A binder to this site on TrbH, a conjugal transfer protein from Legionellaceae, faces a mixed chemical problem. Aromatic and aliphatic side chains lie among acidic and basic ones on the target's strands and loops, so nonpolar surface must be covered without depriving nearby charges of water or partners. The binder is a nanobody, and both chains are numbered sequentially.

Target sequence: MKKLSVLLLVILLSSCTSMQYGNFTVASQSKDIYLAKDATSQLIRIYPPAQNTFYISQKVNDGFGINLIHEMRNKGYGVIENIQPRQKANFFYIVDEIKSGYHYRVSLYIGSQTLSRIYVKTKENIAPTSPWSHKE

Starting nanobody: QVQLVESGGGLVQAGGSLRLSCAASGFTISGYFAAWYRQAPGKEREWVAAISSSGSQTKYADSVKGRFTISRDNAKNTVYLQMNSLKPEDTAVYYCYVHSDRSYWGQGTQVTVSA

A model of the two together, with the target as the first chain:
């Protein structure tokens, strides 16, 4: 228990202090909305909204993040933005371009857990290429 | 054994340049975003720059925009930070960060900028 608590503290501190920006993609309203809705659907499968509040220290000024928070609040999650001190933060997101303009990865970091999914973008559509991965 | 090892730090005069390298071993970085952070004495660790896994998108903290350039060479499994027009305020330990299946941090490299 004590060793696990020390390990969790180290992991949480590293996670909480590590990210100011989380979106490396070119803005696209349809992409951002689609990804945000899909991420929220997966959150609901794992974290009951009435029982979970997420604390975000990450600066949220991108289309994915704005839509994600909107969707999460609509589903009944408590979402607290601009948390200080950052040690209390328990939620981060990253949207990465794995292959420029073609492959994207959404990653959600919730405490020590990671949810991620890869998507492919065609001319007018975006679709997942994999199930959601869940790493504890 | 997975490792990130930073190099290229040192003592430099204000206005000078340094290039930091972060070599990954035990895993391939090409599928993951990378970032540089720094921590000055008595300060919280702060984000400096980030680069997408493909290298096509870069982001910078306001304090370093126009002076620092993040890049990557996926064939060499390495991330770089070119630091130009260095200021005493840039003095810090610089850390490489890559998140794959988990978060990996390097040991840090000291950069000291004298007036």
């Amino acid at each position: 228990m004590k060793k696990l608590s020390v390990l969790l503290l180290v992991i949480l501190l590293s996670s909480c202090t590590s990210m100011q920006y989380g979106n490396f993609t070119v803005a696209s309203q349809s992409k951002d909305i689609y990804l945000a809705k899909d991420a929220t659907s997966q959150l609901i499968r794992i974290y009951p909204p009435a029982q979970n509040t997420f604390y975000i220290s990450q600066k949220v000024n991108d289309g994915f993040g704005i839509n994600l928070i909107h969707e999460m609040r609509n589903k009944g999650y408590g979402v607290i933005e601009n948390i200080q001190p950052r040690q209390k933060a328990n939620f981060f997101y990253i949207v990465d371009e794995i292959k420029s303009g073609y492959h994207y990865r959404v990653s959600l970091y919730i405490g020590s857990q990671t949810l991620s999914r890869i998507y492919v973008k065609t001319k007018e559509n975006i679709a997942p290429t994999s199930p959601w991965s869940h790493k504890e | 054994q997975v490792q990130l090892v930073e190099s290229g730090g040192g003592l430099v005069q204000a206005g000078g340049s340094l290039r930091l390298s972060c070599a990954a071993s035990g895993f391939t970085i090409s599928g993951y975003f990378a970032a540089w952070y720094r921590q000055a004495p008595g300060k919280e660790r702060e984000w400096v720059a980030a680069i997408s896994s493909s290298g096509s998108q870069t982001k910078y903290a306001d304090s370093v925009k126009g002076r620092f350039t993040i890049s990557r060479d996926n064939a060499k499994n390495t991330v770089y930070l070119q630091m130009n027009s260095l200021k005493p305020e840039d003095t810090a330990v610089y850390y490489c960060y890559v998140h794959s299946d988990r978060s990996y941090w390097g040991q840090g490299t000291q950069v000291t900028v004298s007036a």

All structures and outcomes here are computed predictions, untested by experiment. Each mutant is compared with the baseline, the best design up to that point.

## Ser53Asn

Binder Ser53, in CDR2, hydrogen-bonds to target Asp96 and the backbone of Glu97. For predicted binding to TrbH, Ser53Asn is unfavorable. The mutant cannot be placed reliably, but the longer amide may fail to reproduce the hydroxyl's bonding geometry.

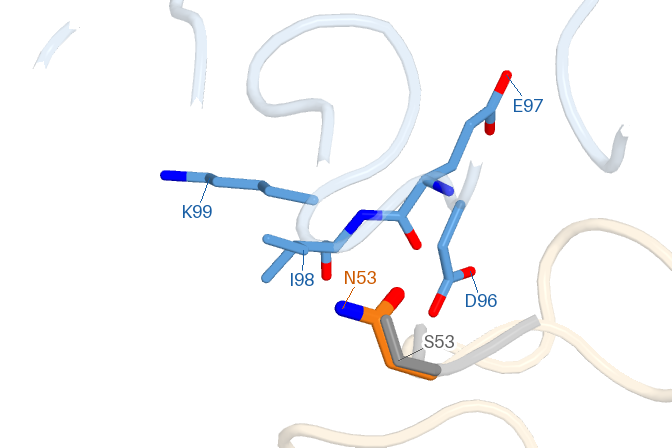
Ser53Asn overlaid on the baseline pose, with the old side chain gray, the new one orange, and target Asp96, Glu97, Ile98 and Lys99 blue. The close-ups each come from a single predicted structure, whose polar contacts are dashed; a bond that most other predictions lack is treated as absent in the text.

## Phe33Ile

Binder Phe33, in CDR1, rests against target Met19, Phe24 and Ile94, while its backbone hydrogen-bonds to Asp96. Following Phe33Ile, predicted binding is enhanced, and the mutant becomes the baseline. Isoleucine meets target Phe24, Ile94 and Asp96, and its compact shape probably fits this patch better. Binder Gln57 also reaches target Thr25, although binder Ser53 loses its bond to target Glu97.

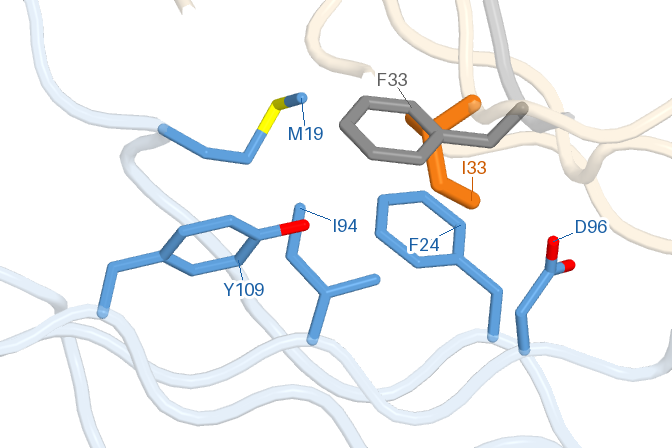
Phe33Ile among target Met19, Phe24, Ile94 and Asp96.

## Ser52His

Binder Ser52, in CDR2, only grazes target Phe24 and Asp96. The Ser52His mutant shows greatly reduced predicted binding. No dependable pose emerges, and there may simply be no room for an imidazole ring.

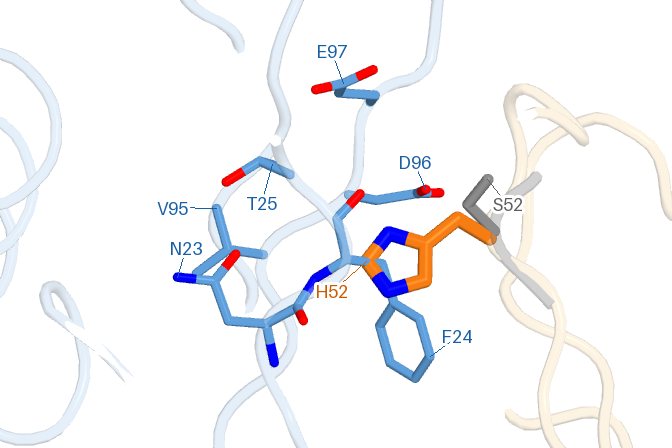
Ser52His overlaid on the baseline pose near target Phe24, Asp96 and Glu97.

## Ser56Leu

Binder Ser56, also in CDR2, hydrogen-bonds to target Glu97. Ser56Leu is expected to lower affinity. Its contacts are uncertain, but leucine would remove the hydroxyl and presumably set hydrocarbon beside a carboxylate.

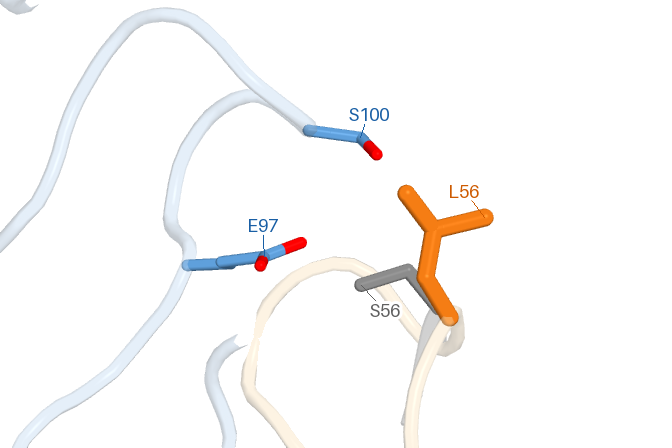
Ser56Leu overlaid on the baseline pose near target Glu97 and Ser100.

## His99Met + Ser103Arg

In CDR3, binder His99 lies against target Phe92 and Tyr109, while binder Ser103 has no persistent partner. For predicted binding, the pair is favorable and is carried forward. Methionine contacts target Ile94 and Tyr109, and arginine brushes target Ser15 and Phe92. A flexible chain may suit this nonpolar surface, though neither mutation can be credited alone.

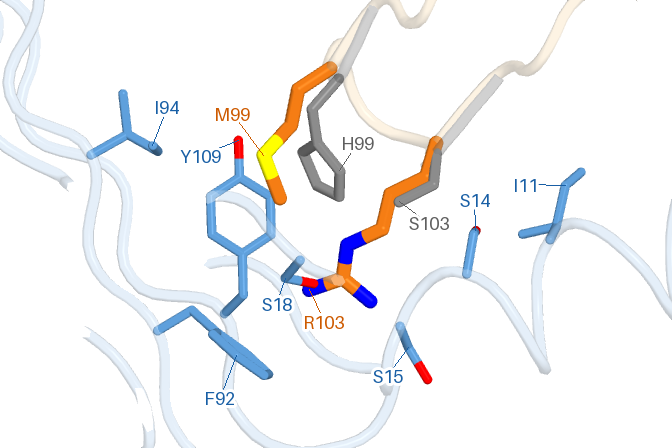
His99Met + Ser103Arg with target Ser15, Phe92, Ile94 and Tyr109.

## Ile33Gly

Binder Ile33 covers target Phe24, Ile94 and Asp96. Following Ile33Gly, predicted binding is sharply reduced. The pose is unresolved, but deleting the side chain probably leaves a cavity and loosens the loop.

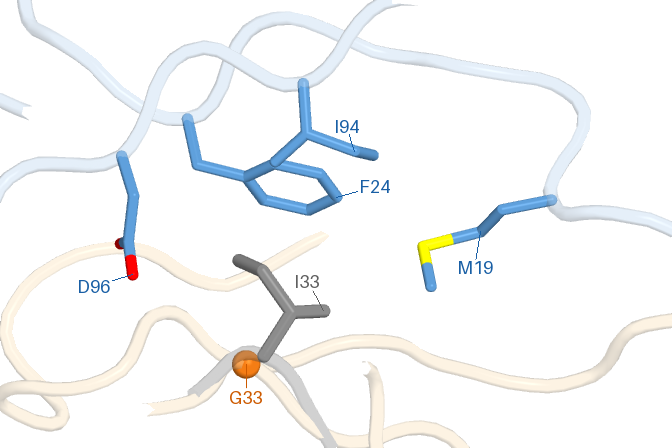
Ile33Gly overlaid on the baseline pose near target Phe24, Ile94 and Asp96.

## Met99Gln

Binder Met99 contacts target Ile94 and Tyr109. The Met99Gln mutant shows improved predicted binding and becomes the baseline. Glutamine keeps both partners and adds target Phe92, while binder Ser52 settles against target Phe24. The amide may lie well against the aromatic rings while tolerating partial exposure to water.

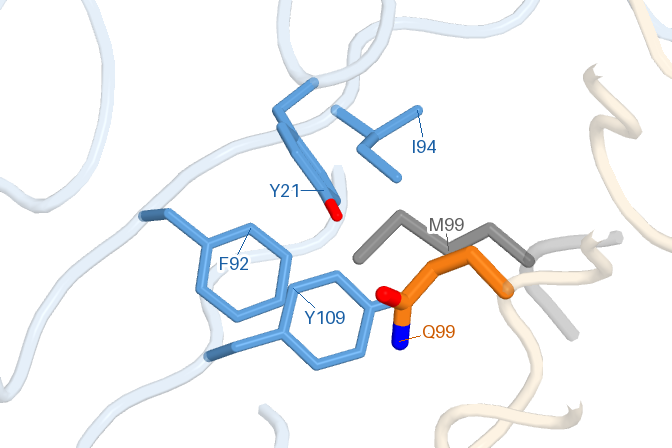
Met99Gln with target Phe92, Ile94 and Tyr109.

## Ile33Glu + Ile51Leu + Asp101Thr

Binder Ile33 sits against target Phe24, Ile94 and Asp96, binder Ile51 skims the same Phe24, and binder Asp101 forms a salt bridge with target Lys135. Together, the mutations are expected to lower affinity severely. No trustworthy pose is available. Burying a carboxylate beside target Asp96 and losing the salt bridge are both plausible costs, but the three effects cannot be separated.

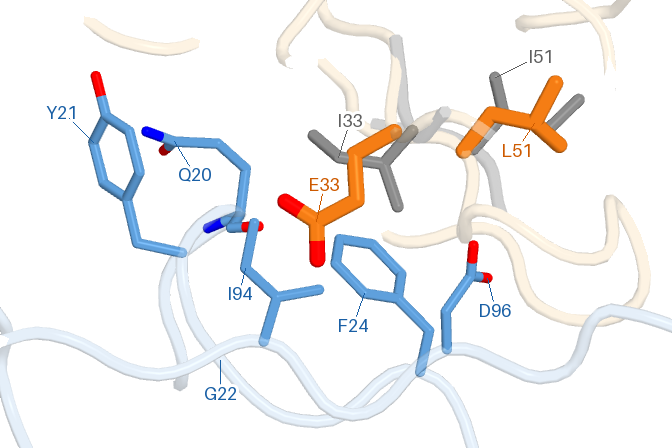
Ile33Glu + Ile51Leu overlaid on the baseline pose near target Phe24, Ile94 and Asp96.

## Ser54Asp

Binder Ser54, in CDR2, hydrogen-bonds to the backbone of target Glu97. For predicted binding, Ser54Asp is strongly unfavorable. The mutant's placement is uncertain, but aspartate cannot replace the hydroxyl as a donor and is probably repelled by target Asp96 and Glu97.

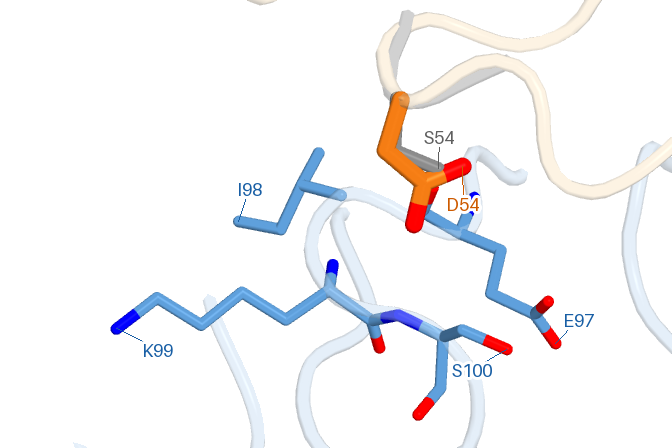
Ser54Asp overlaid on the baseline pose near target Glu97, Ile98 and Lys99.

## Ser52Asp

Binder Ser52 now rests on target Phe24. Following Ser52Asp, predicted binding is greatly reduced, and no reliable pose is found. Aspartate would add both bulk and charge between an aromatic ring and the target's acidic residues, a likely mismatch.

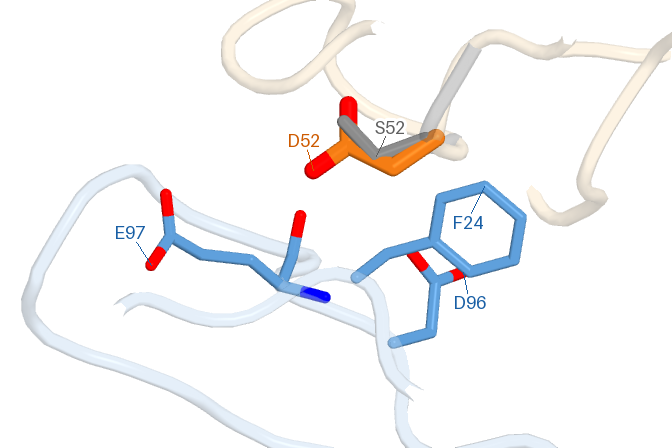
Ser52Asp overlaid on the baseline pose near target Phe24, Asp96 and Glu97.

## Ile33Phe + Asp101Ser + Arg103Ser

Binder Ile33 contacts target Phe24, Ile94 and Asp96, binder Asp101 pairs with target Lys135, and binder Arg103 grazes target Phe92. The triple mutant shows much weaker predicted binding. Phenylalanine retains target Phe24 and Ile94 but not Asp96. Binder Ser101 lacks the salt bridge, though its backbone bonds to target Thr114, and binder Ser103 finds no lasting contact. Any of these losses may contribute.

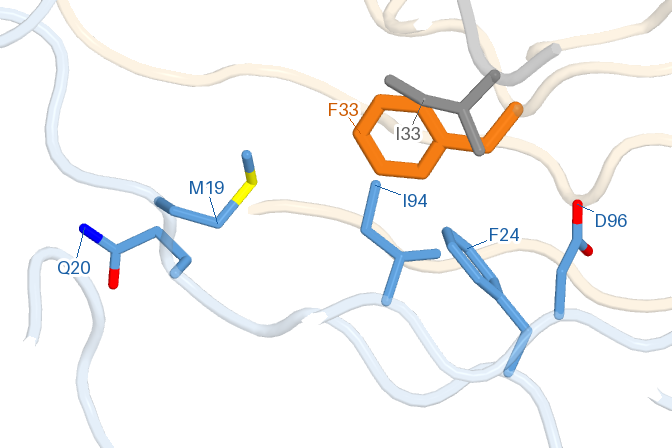
Ile33Phe with target Phe24, Ile94 and Asp96.

## Tyr97Val

Binder Tyr97, at the base of CDR3, makes only marginal contact with target Tyr21. Tyr97Val is expected to raise affinity and joins the baseline. Valine has no consistent target partner, so its own contacts do not explain the gain. The backbone of binder Asp101 now bonds to target Thr114, suggesting that the smaller residue lets the loop adjust.

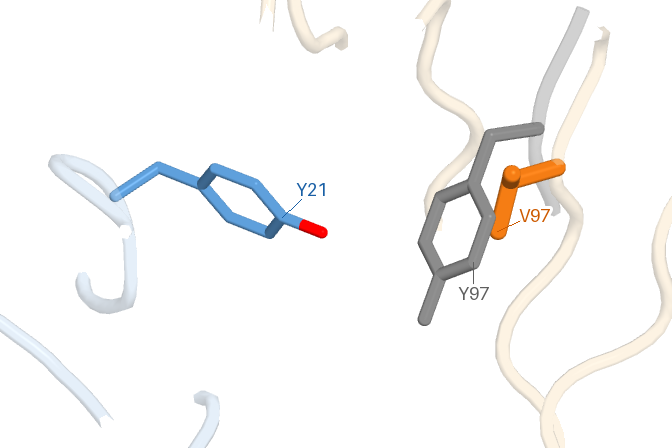
Tyr97Val with target Tyr21.

## Gln99Met

Binder Gln99 lies across target Phe92, Ile94 and Tyr109. For predicted binding, Gln99Met is unfavorable. Methionine trades target Tyr109 for Met19, and the nanobody shifts. Binder Asp62 gains a salt bridge with target Lys59, but binder Ser54 and Ser56 lose their bonds to target Glu97, which may outweigh the new contacts.

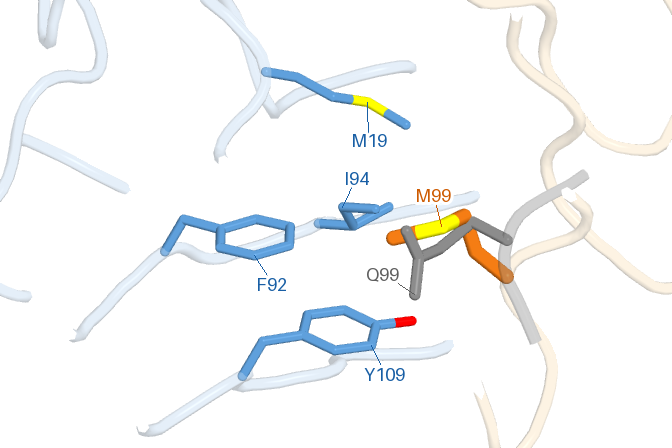
Gln99Met with target Met19, Phe92, Ile94 and Tyr109.

## Ser54Arg + Gln99Met + Ser100Gly

Binder Ser54 bonds to the backbone of target Glu97, binder Gln99 covers target Phe92, Ile94 and Tyr109, and the backbone of binder Ser100 bonds to that tyrosine. Following the three mutations, predicted binding is enhanced, and all are carried forward.

Arginine extends along target Ile98, Lys99 and Ser100, methionine contacts target Phe92 and Ile94, and the glycine backbone bonds to target Ser107 and Tyr109. Binder Gln57 gains a bond to the backbone of target Phe24, while binder Ser56 and Asp101 lose theirs to target Glu97 and Thr114, respectively. Since Gln99Met alone is unfavorable, the gain probably depends on arginine's reach, glycine's backbone freedom, or both.

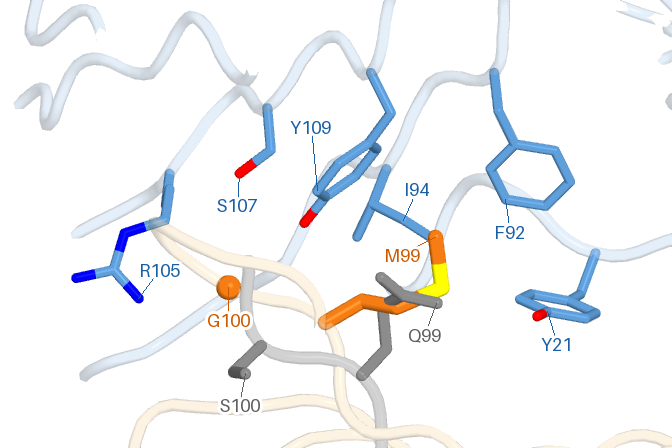
Gln99Met + Ser100Gly with target Phe92, Ile94, Ser107 and Tyr109.

## Ser52Arg

Binder Ser52 still abuts target Phe24. The Ser52Arg mutant shows greatly reduced predicted binding. Arginine keeps that contact, but the nanobody moves, separating binder Ile33 from target Asp96 and binder Trp47 from target Gln20 and Tyr21. The long side chain appears to fit only by displacing the surrounding interface.

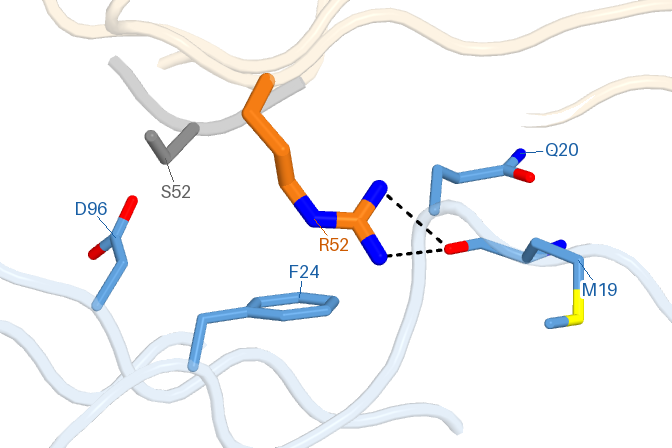
Ser52Arg with target Met19, Gln20, Phe24 and Asp96.

## Arg54Lys

Binder Arg54 runs alongside target Ile98, Lys99 and Ser100. Arg54Lys is expected to leave affinity essentially intact, and the baseline keeps arginine. Lysine touches these residues and target Glu97 only lightly, suggesting that close packing here matters little when the positive charge is retained.

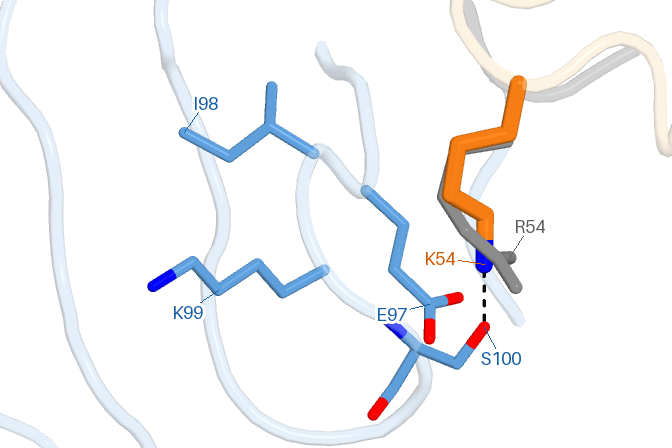
Arg54Lys with target Glu97, Ile98, Lys99 and Ser100.

## Ser52Pro

Binder Ser52 lies against target Phe24. For predicted binding, Ser52Pro is unfavorable. Proline maintains the contact, but binder Ala50 and Gln57 lose their hold on that phenylalanine. Although compact, the ring probably distorts CDR2 by constraining its backbone.

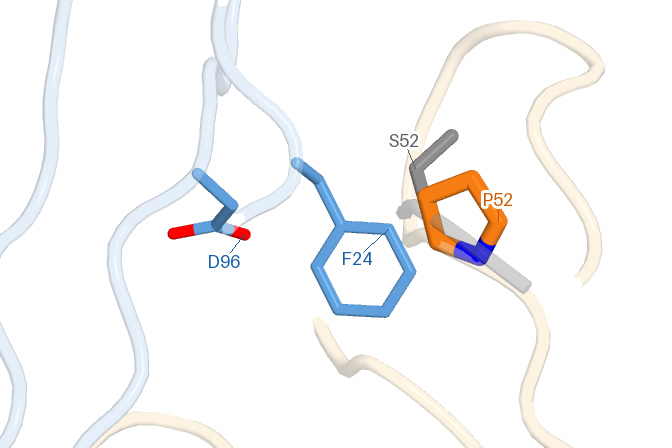
Ser52Pro with target Phe24 and Asp96.

## The resulting design

The best design carries Phe33Ile + Ser54Arg + Tyr97Val + His99Met + Ser100Gly + Ser103Arg and is predicted to bind far better than the starting nanobody.

Final sequence: QVQLVESGGGLVQAGGSLRLSCAASGFTISGYIAAWYRQAPGKEREWVAAISSRGSQTKYADSVKGRFTISRDNAKNTVYLQMNSLKPEDTAVYYCVVMGDRRYWGQGTQVTVSA

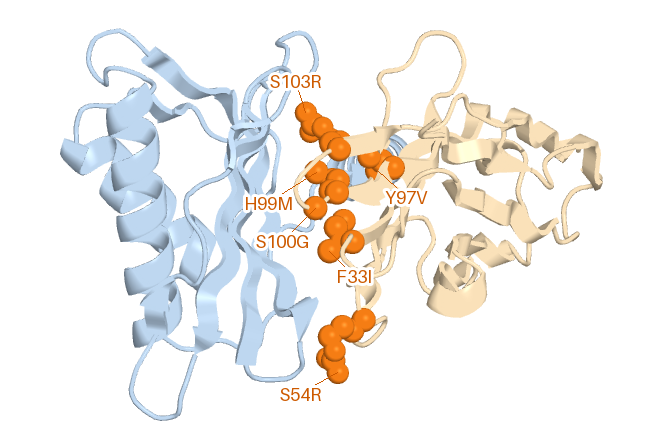
The final complex, with TrbH pale blue, the nanobody pale orange, and side chains that differ from the start as orange spheres.

The predictions favor a nonpolar center with polar contacts around it. Binder position 33 is best served by isoleucine against target Phe24 and Ile94, while framework Trp47 covers target Met19, Gln20 and Tyr21. Binder position 99 suits a flexible chain over target Phe92 and Ile94. Glutamine is preferred there in direct comparisons, though methionine serves alongside binder Arg54 and Gly100. Elsewhere in CDR3, valine is favored over tyrosine at 97, Asp101 pairs with target Lys135, and Arg103 lies against target Tyr109.

In CDR2, the predictions favor serine at 52 against target Phe24, serine at 53 to bond with target Asp96, and serine over leucine at 56, while 54 accepts arginine or lysine. The binder changes to avoid are bulk or proline at 52, loss of the side chain at 33, and negative charge near target Asp96 and Glu97.